The target is the DUF7344 domain-containing protein from Haladaptatus sp. W1: MNDGEHQHEAGEDTLSTAELHAVLMSEERRQVLQFFLERDESVATMNEVANHLAAPDGGFEEPERAKMALHHALLPKLADTGVLEYDSQSNRTRYRGHKRLEALLSVTSVA

The starting binder is a nanobody, numbered sequentially along its chain: EVQLVESGGGLVQAGGSLGLSCSASGLTSPPLAMGWYRQAPGKQREFVARIFIDGRTTYADTVKGRFTISRDNAKNTVYLQMNSLKPEDTAVYYCSSMLSKRDKYWGQGTLVTVSS

Modelled complex:
Amino acid sequence: MNDGEHQHEAGEDTLSTAELHAVLMSEERRQVLQFFLERDESVATMNEVANHLAAPDGGFEEPERAKMALHHALLPKLADTGVLEYDSQSNRTRYRGHKRLEALLSVTSVA
Amino acid sequence: EVQLVESGGGLVQAGGSLGLSCSASGLTSPPLAMGWYRQAPGKQREFVARIFIDGRTTYADTVKGRFTISRDNAKNTVYLQMNSLKPEDTAVYYCSSMLSKRDKYWGQGTLVTVSS
Repeated sequence: MNDGEHQHEAGEDTLSTAELHAVLMSEERRQVLQFFLERDESVATMNEVANHLAAPDGGFEEPERAKMALHHALLPKLADTGVLEYDSQSNRTRYRGHKRLEALLSVTSVA
Repeated sequence: EVQLVESGGGLVQAGGSLGLSCSASGLTSPPLAMGWYRQAPGKQREFVARIFIDGRTTYADTVKGRFTISRDNAKNTVYLQMNSLKPEDTAVYYCSSMLSKRDKYWGQGTLVTVSS
């Protein structure tokens, strides 16, 4: 049960270990995180993220399905963690980063 | 302290090949990614190639098909094989190690000069 009365600043200090693992249980959320880790820029449009998710290695067959999932589920859930900010009006995302989450992502990779 | 040491730079004729390597020491955990950037005189540093711990690679368009990045995760070492070199590839090449998006380390650079 989340306490939403005082919004956390976007940042790295508010997630429990259980919350971090929950974020990483979704392959689609891992792919969004990977998109931002593969580039130097921190800001991306919905189209840019959706094209990544619909690439041959991605989990979506078409960019339109990826856009739906991003808008309705993936980006709002990631924004709740503070790892990124999602502006649904402009359909732009600012990646803030999260050191612990990114470290967990690296150890959950198949190597 | 984290240290990145590049080697392999030098002078090579256009059309030739050169291999770079970079070893990271002092890391507390395996880097999420390692990579190469380059900076030609009077230009901004630009991305060349990156390889993630899971083996995924990304390349700048200008080097695709000519350069190959690889890594040895056990040694925290990254390699850049540069083939079909052109004079415009002349630059100081910098190794990078990314522990997180906001926690990146850089080497001192190694000069690659491609003569025509």

Every structure and binding effect described here is computed rather than measured.

The binder's L32, in CDR1, rests against the target's S106. Does the mutation L32F improve or spoil binding? It is predicted to spoil it badly. No reliable bound structure emerges, perhaps because the ring is too bulky here.

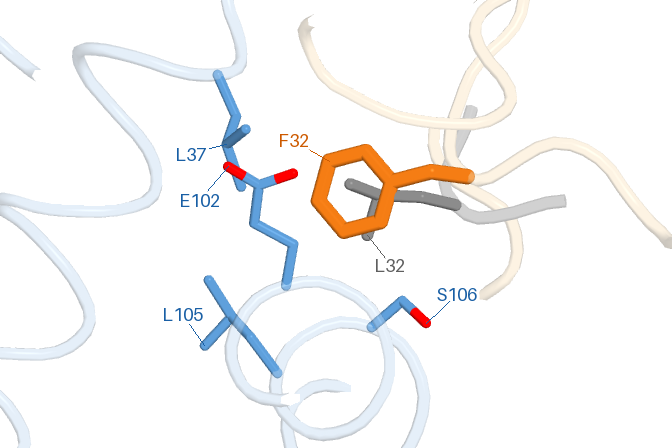
L32F is shown near the target's L37, E102 and S106, with the old side chain gray, the new one orange and target residues blue. Throughout, dashed lines are the polar contacts of just the one model drawn; the discussion ignores those that don't recur across predictions.

K101, in CDR3, hydrogen-bonds to the backbone of the target's F36 and R39 and lies against L37 and Y95. Would you keep K101F or drop it? Keep it: predicted binding improves, making it the current lead. The ring meets the target's L37, S42, Y95, R96 and G97, and a backbone hydrogen bond to E102 survives. Filling this partly hydrophobic site apparently outweighs losing the lysine's hydrogen bonds and the salt bridges from the binder's D103 and K104.

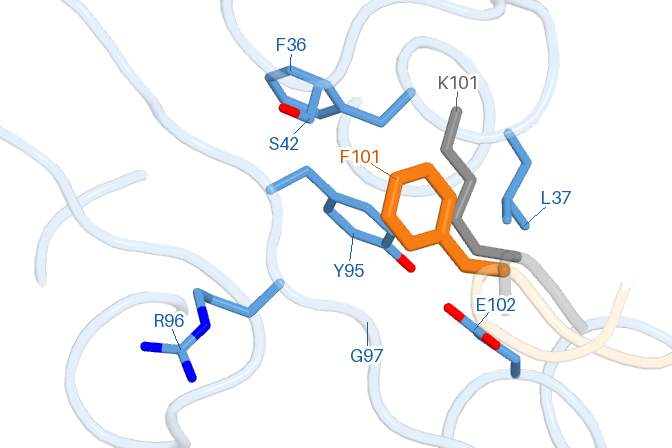
K101F is shown with the target's L37, S42 and Y95.

With F101 nestled against the target's L37 and Y95, does F101L bind more tightly than the current lead? No, modelled binding is far weaker, with no dependable pose. Leucine is hydrophobic too, but probably cannot replace a broad, flat ring.

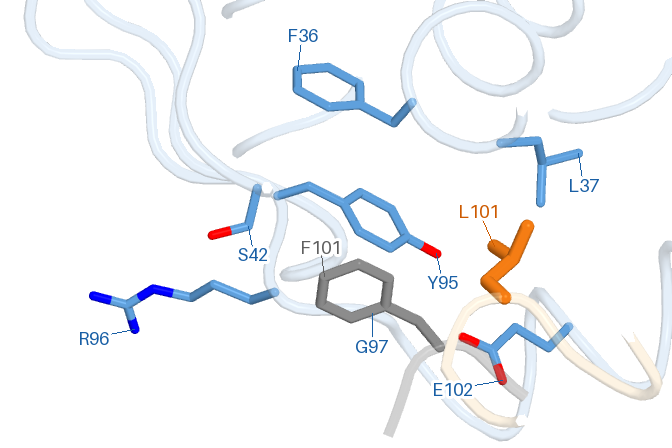
F101L is shown with the target's L37, Y95 and G97.

D54, in CDR2, touches the target's S109 and V110. Is D54N worth pursuing? Yes, it is predicted to bind better and becomes the current lead, retaining K101F. N54 touches V110, and the binder's R56 gains contact with the target's E38. Shedding a negative charge may help against this acidic target.

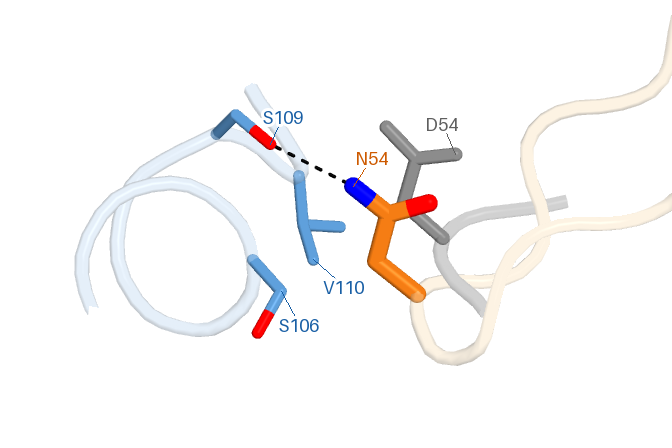
D54N is shown with the target's S109 and V110.

K104, in CDR3, now only grazes the target's D40. Does binding drop with K104F? Yes, it drops steeply in the prediction, and no convincing complex forms. So slight a contact hardly explains this, though lysine's charge may still matter near the aspartate.

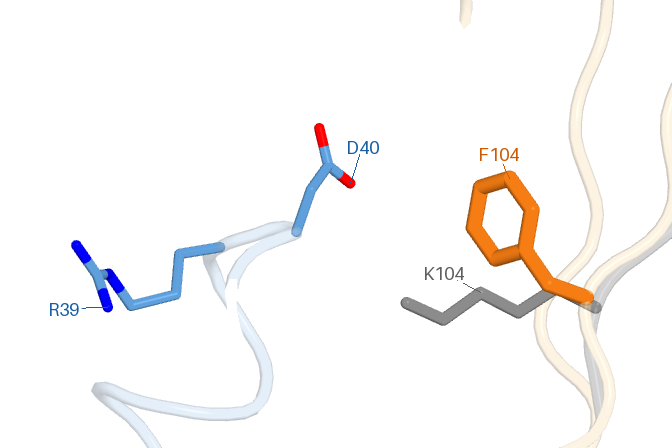
K104F is overlaid on the lead's pose near the target's R39 and D40.

S100, in CDR3, sits against the target's K99. In which direction does S100W push binding? Sharply downward, by computation. Tryptophan reaches the target's G97, H98, K99 and E102, while the binder's M98 loses the target's L37. Its bulk may displace the loop despite the added contacts.

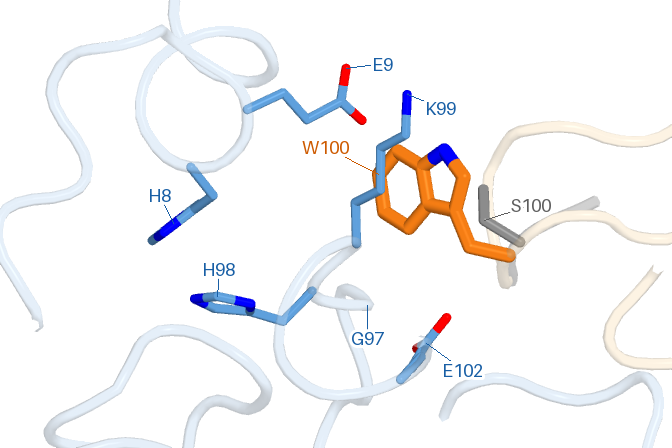
S100W is shown with the target's G97, H98, K99 and E102.

Does S100E, replacing that same serine beside the target's K99, help or harm binding? It is expected to harm it greatly, and no trustworthy pose appears. Glutamate could in principle pair with the lysine, but may be too long, and the target's acidic E102 is also close.

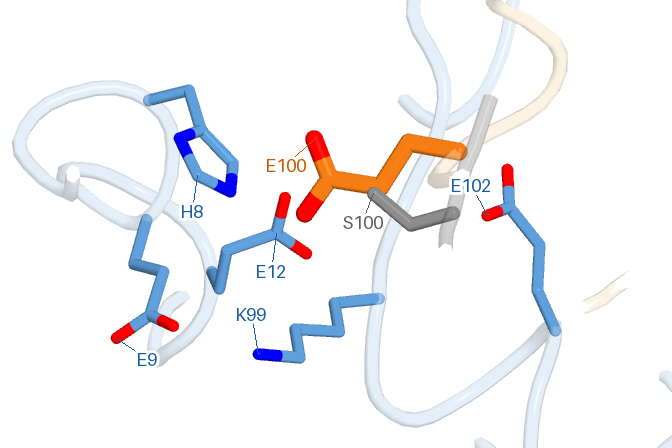
S100E is overlaid on the lead's pose near the target's K99 and E102.

In the current lead, the binder's L32 contacts the target's L37. Would you keep L32F in this setting? Drop it: predicted binding again suffers heavily, without a credible pose. The mutations adopted elsewhere seem to have made no room for the ring.

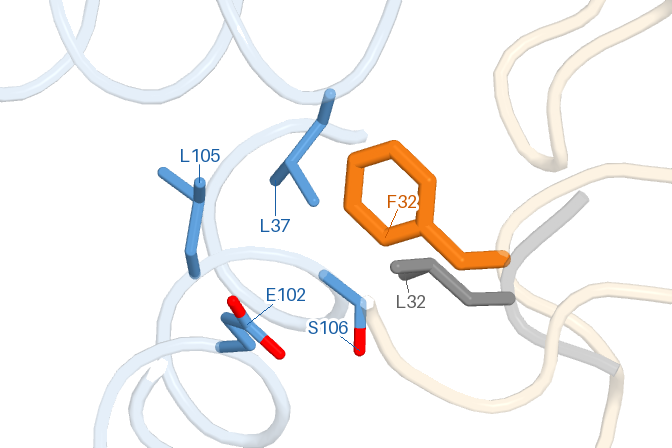
L32F is shown with the target's L37, E102 and S106.

The binder's F101 lies against the target's L37, S42, Y95 and G97. Does F101I bind more tightly than the current lead? No, computed binding is much weaker. Isoleucine keeps L37, Y95 and the backbone bond to E102 but misses S42 and G97. As with leucine, a smaller aliphatic group seems unable to fill the site.

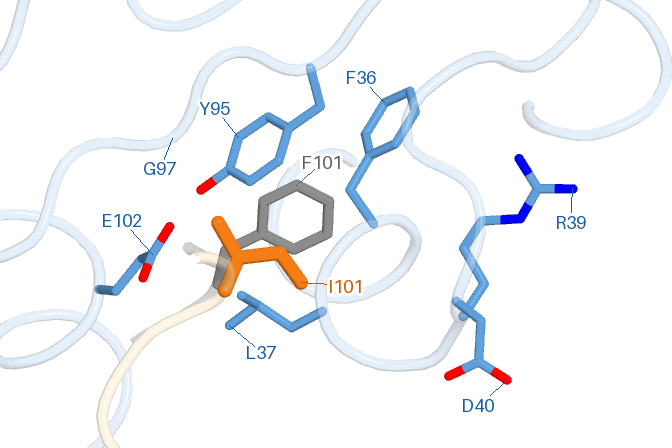
F101I is shown with the target's L37, Y95 and E102.

The binder's R102, in CDR3, touches the target's H8. Is R102L worth pursuing? Not for binding, which is predicted to stay about the same, so the lead stands. Leucine merely brushes the target's E9 and R96, suggesting that the arginine contributes little in this design.

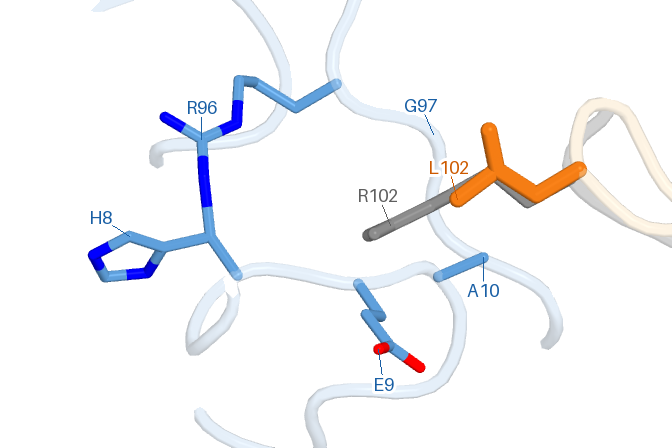
R102L is shown with the target's H8, E9 and R96.

The binder's S100 still leans on the target's K99. Does binding fall with S100R? Yes, the modelled fall is large, with no reliable placement of the binder. Since both charges fare poorly, size is a likelier problem than charge alone.

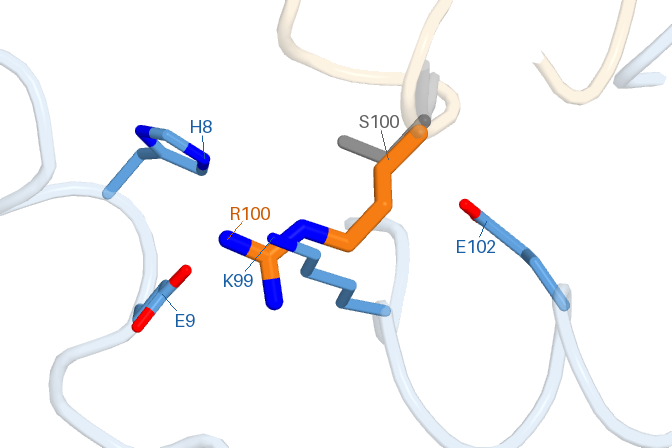
S100R is overlaid on the lead's pose near the target's K99 and E102.

Which way does L32I move binding, given the leucine's contact with the target's L37? Upward, in the prediction, and it joins D54N and K101F in the current lead. I32 touches the target's L37, E102 and S106, and the binder's I53 gains S106, although its M98 and F101 give up some contact. Branching nearer the backbone probably fits these helices better at the same size.

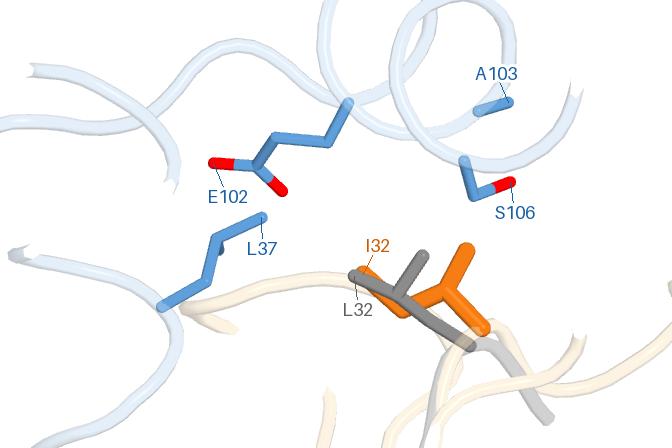
L32I is shown with the target's L37, E102 and S106.

S29, in CDR1, only skims the target's K99. Does S29Y improve or spoil binding? It seems to do neither in the model and is not carried forward. Tyrosine makes just as little contact, so the position probably lies at the rim of the interface.

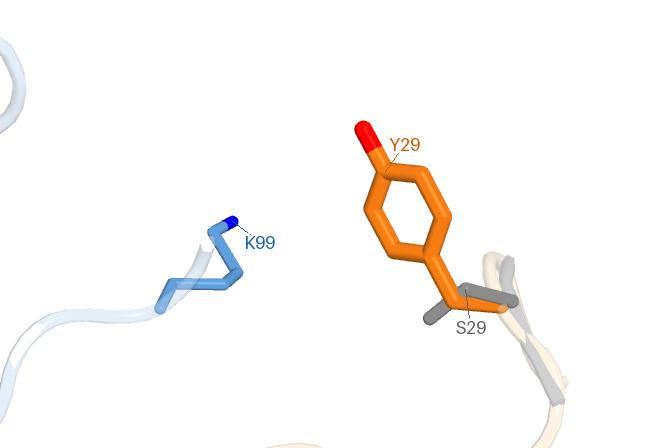
S29Y is shown with the target's K99.

The binder's I32 fits among the target's L37, E102 and S106. Would you keep or drop I32R? Drop it: expected binding is far worse, and no firm pose is found. Even with a glutamate nearby, a long, charged side chain appears ill suited to a spot that takes compact hydrophobic ones.

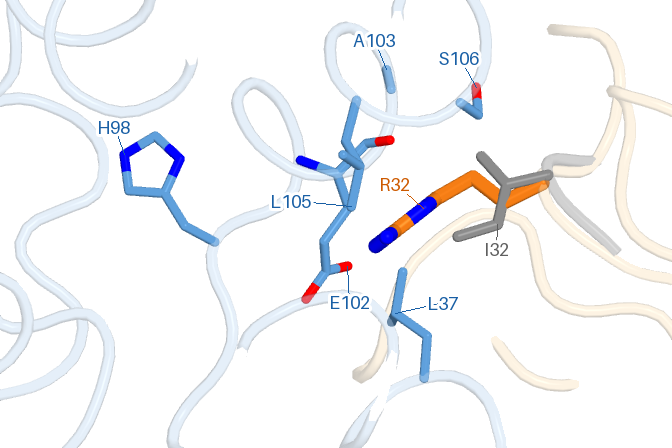
I32R is overlaid on the lead's pose near the target's L37, E102 and S106.

T58, in CDR2, rests on the target's E38. Does T58E bind more tightly than the current lead? No, it is predicted to bind far more weakly, with no convincing complex. Two neighboring glutamates would likely repel each other.

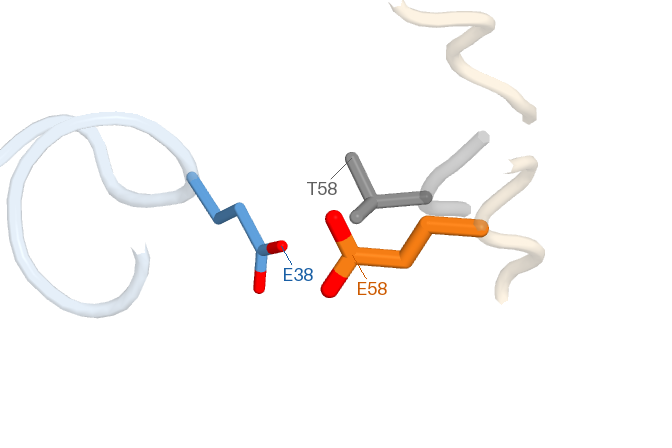
T58E is shown with the target's E38.

Is S100A, at the serine touching the target's K99, worth pursuing? No, computed binding is much worse. Alanine still touches K99, so the contacts do not explain the loss. Small size is evidently not enough, and serine's hydroxyl may help shape the loop.

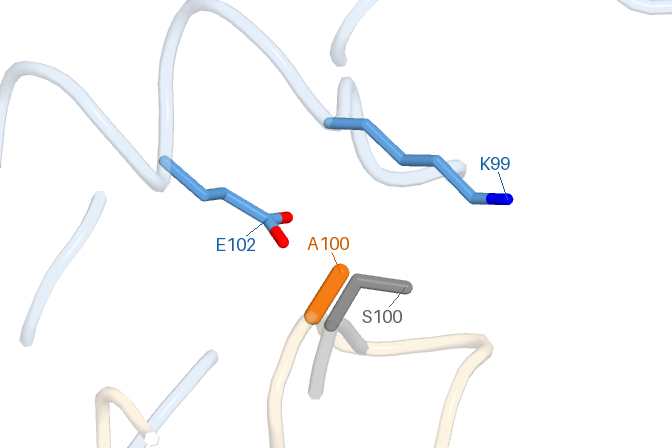
S100A is shown with the target's K99 and E102.

The binder's N54 now makes only glancing contact with the target's S106 and V110. Does binding drop with N54Y? Yes, predicted binding drops a long way. Tyrosine meets the target's Q34 and hydrogen-bonds to E38, but the binder's R56, T58 and S100 lose their contacts with Q34, E38 and K99, respectively. The ring may win its new bond by unsettling its neighbors.

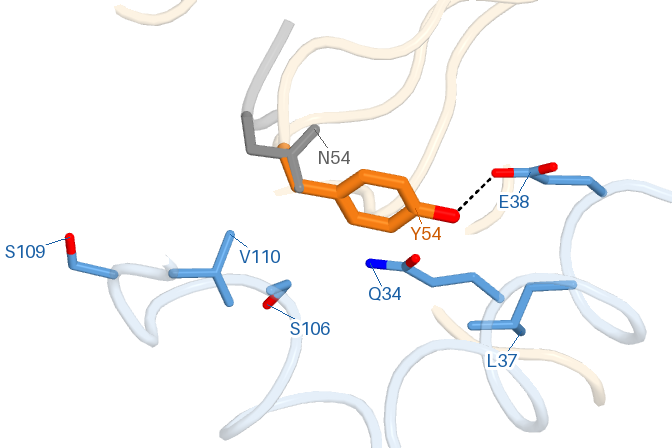
N54Y is shown with the target's Q34, E38 and V110.

The best design overall is L32I/D54N/K101F, predicted to bind far better than the starting nanobody, with a confidently modelled interface: EVQLVESGGGLVQAGGSLGLSCSASGLTSPPIAMGWYRQAPGKQREFVARIFINGRTTYADTVKGRFTISRDNAKNTVYLQMNSLKPEDTAVYYCSSMLSFRDKYWGQGTLVTVSS

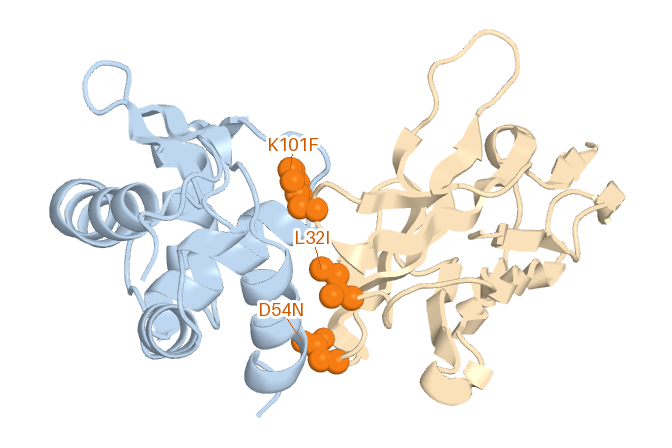
The final complex is shown with the target pale blue, the binder pale orange and the mutated side chains as orange spheres.

The predictions favor a binder that covers the target's L37 with well-fitted hydrophobic groups. These are an aromatic ring at binder position 101, which also reaches the target's Y95, a compact isoleucine at 32, and the unchanged F52. Beside them, the target's acidic E38 and D40 are met by positive or polar partners: the binder's R56 forms a salt bridge with E38, its R50 forms one with D40, and its framework Y37 hydrogen-bonds to D40. Those three residues and F52 were never varied, so their importance is inferred from contacts alone.

The predictions also favor serine at binder position 100, neutral asparagine at 54 and keeping lysine at 104, while 29 and 102 each tolerate the one substitution tried. They argue against a ring or positive charge at 32, leucine or isoleucine at 101, a bulky ring at 54, and a negative charge at 58, next to the target's E38.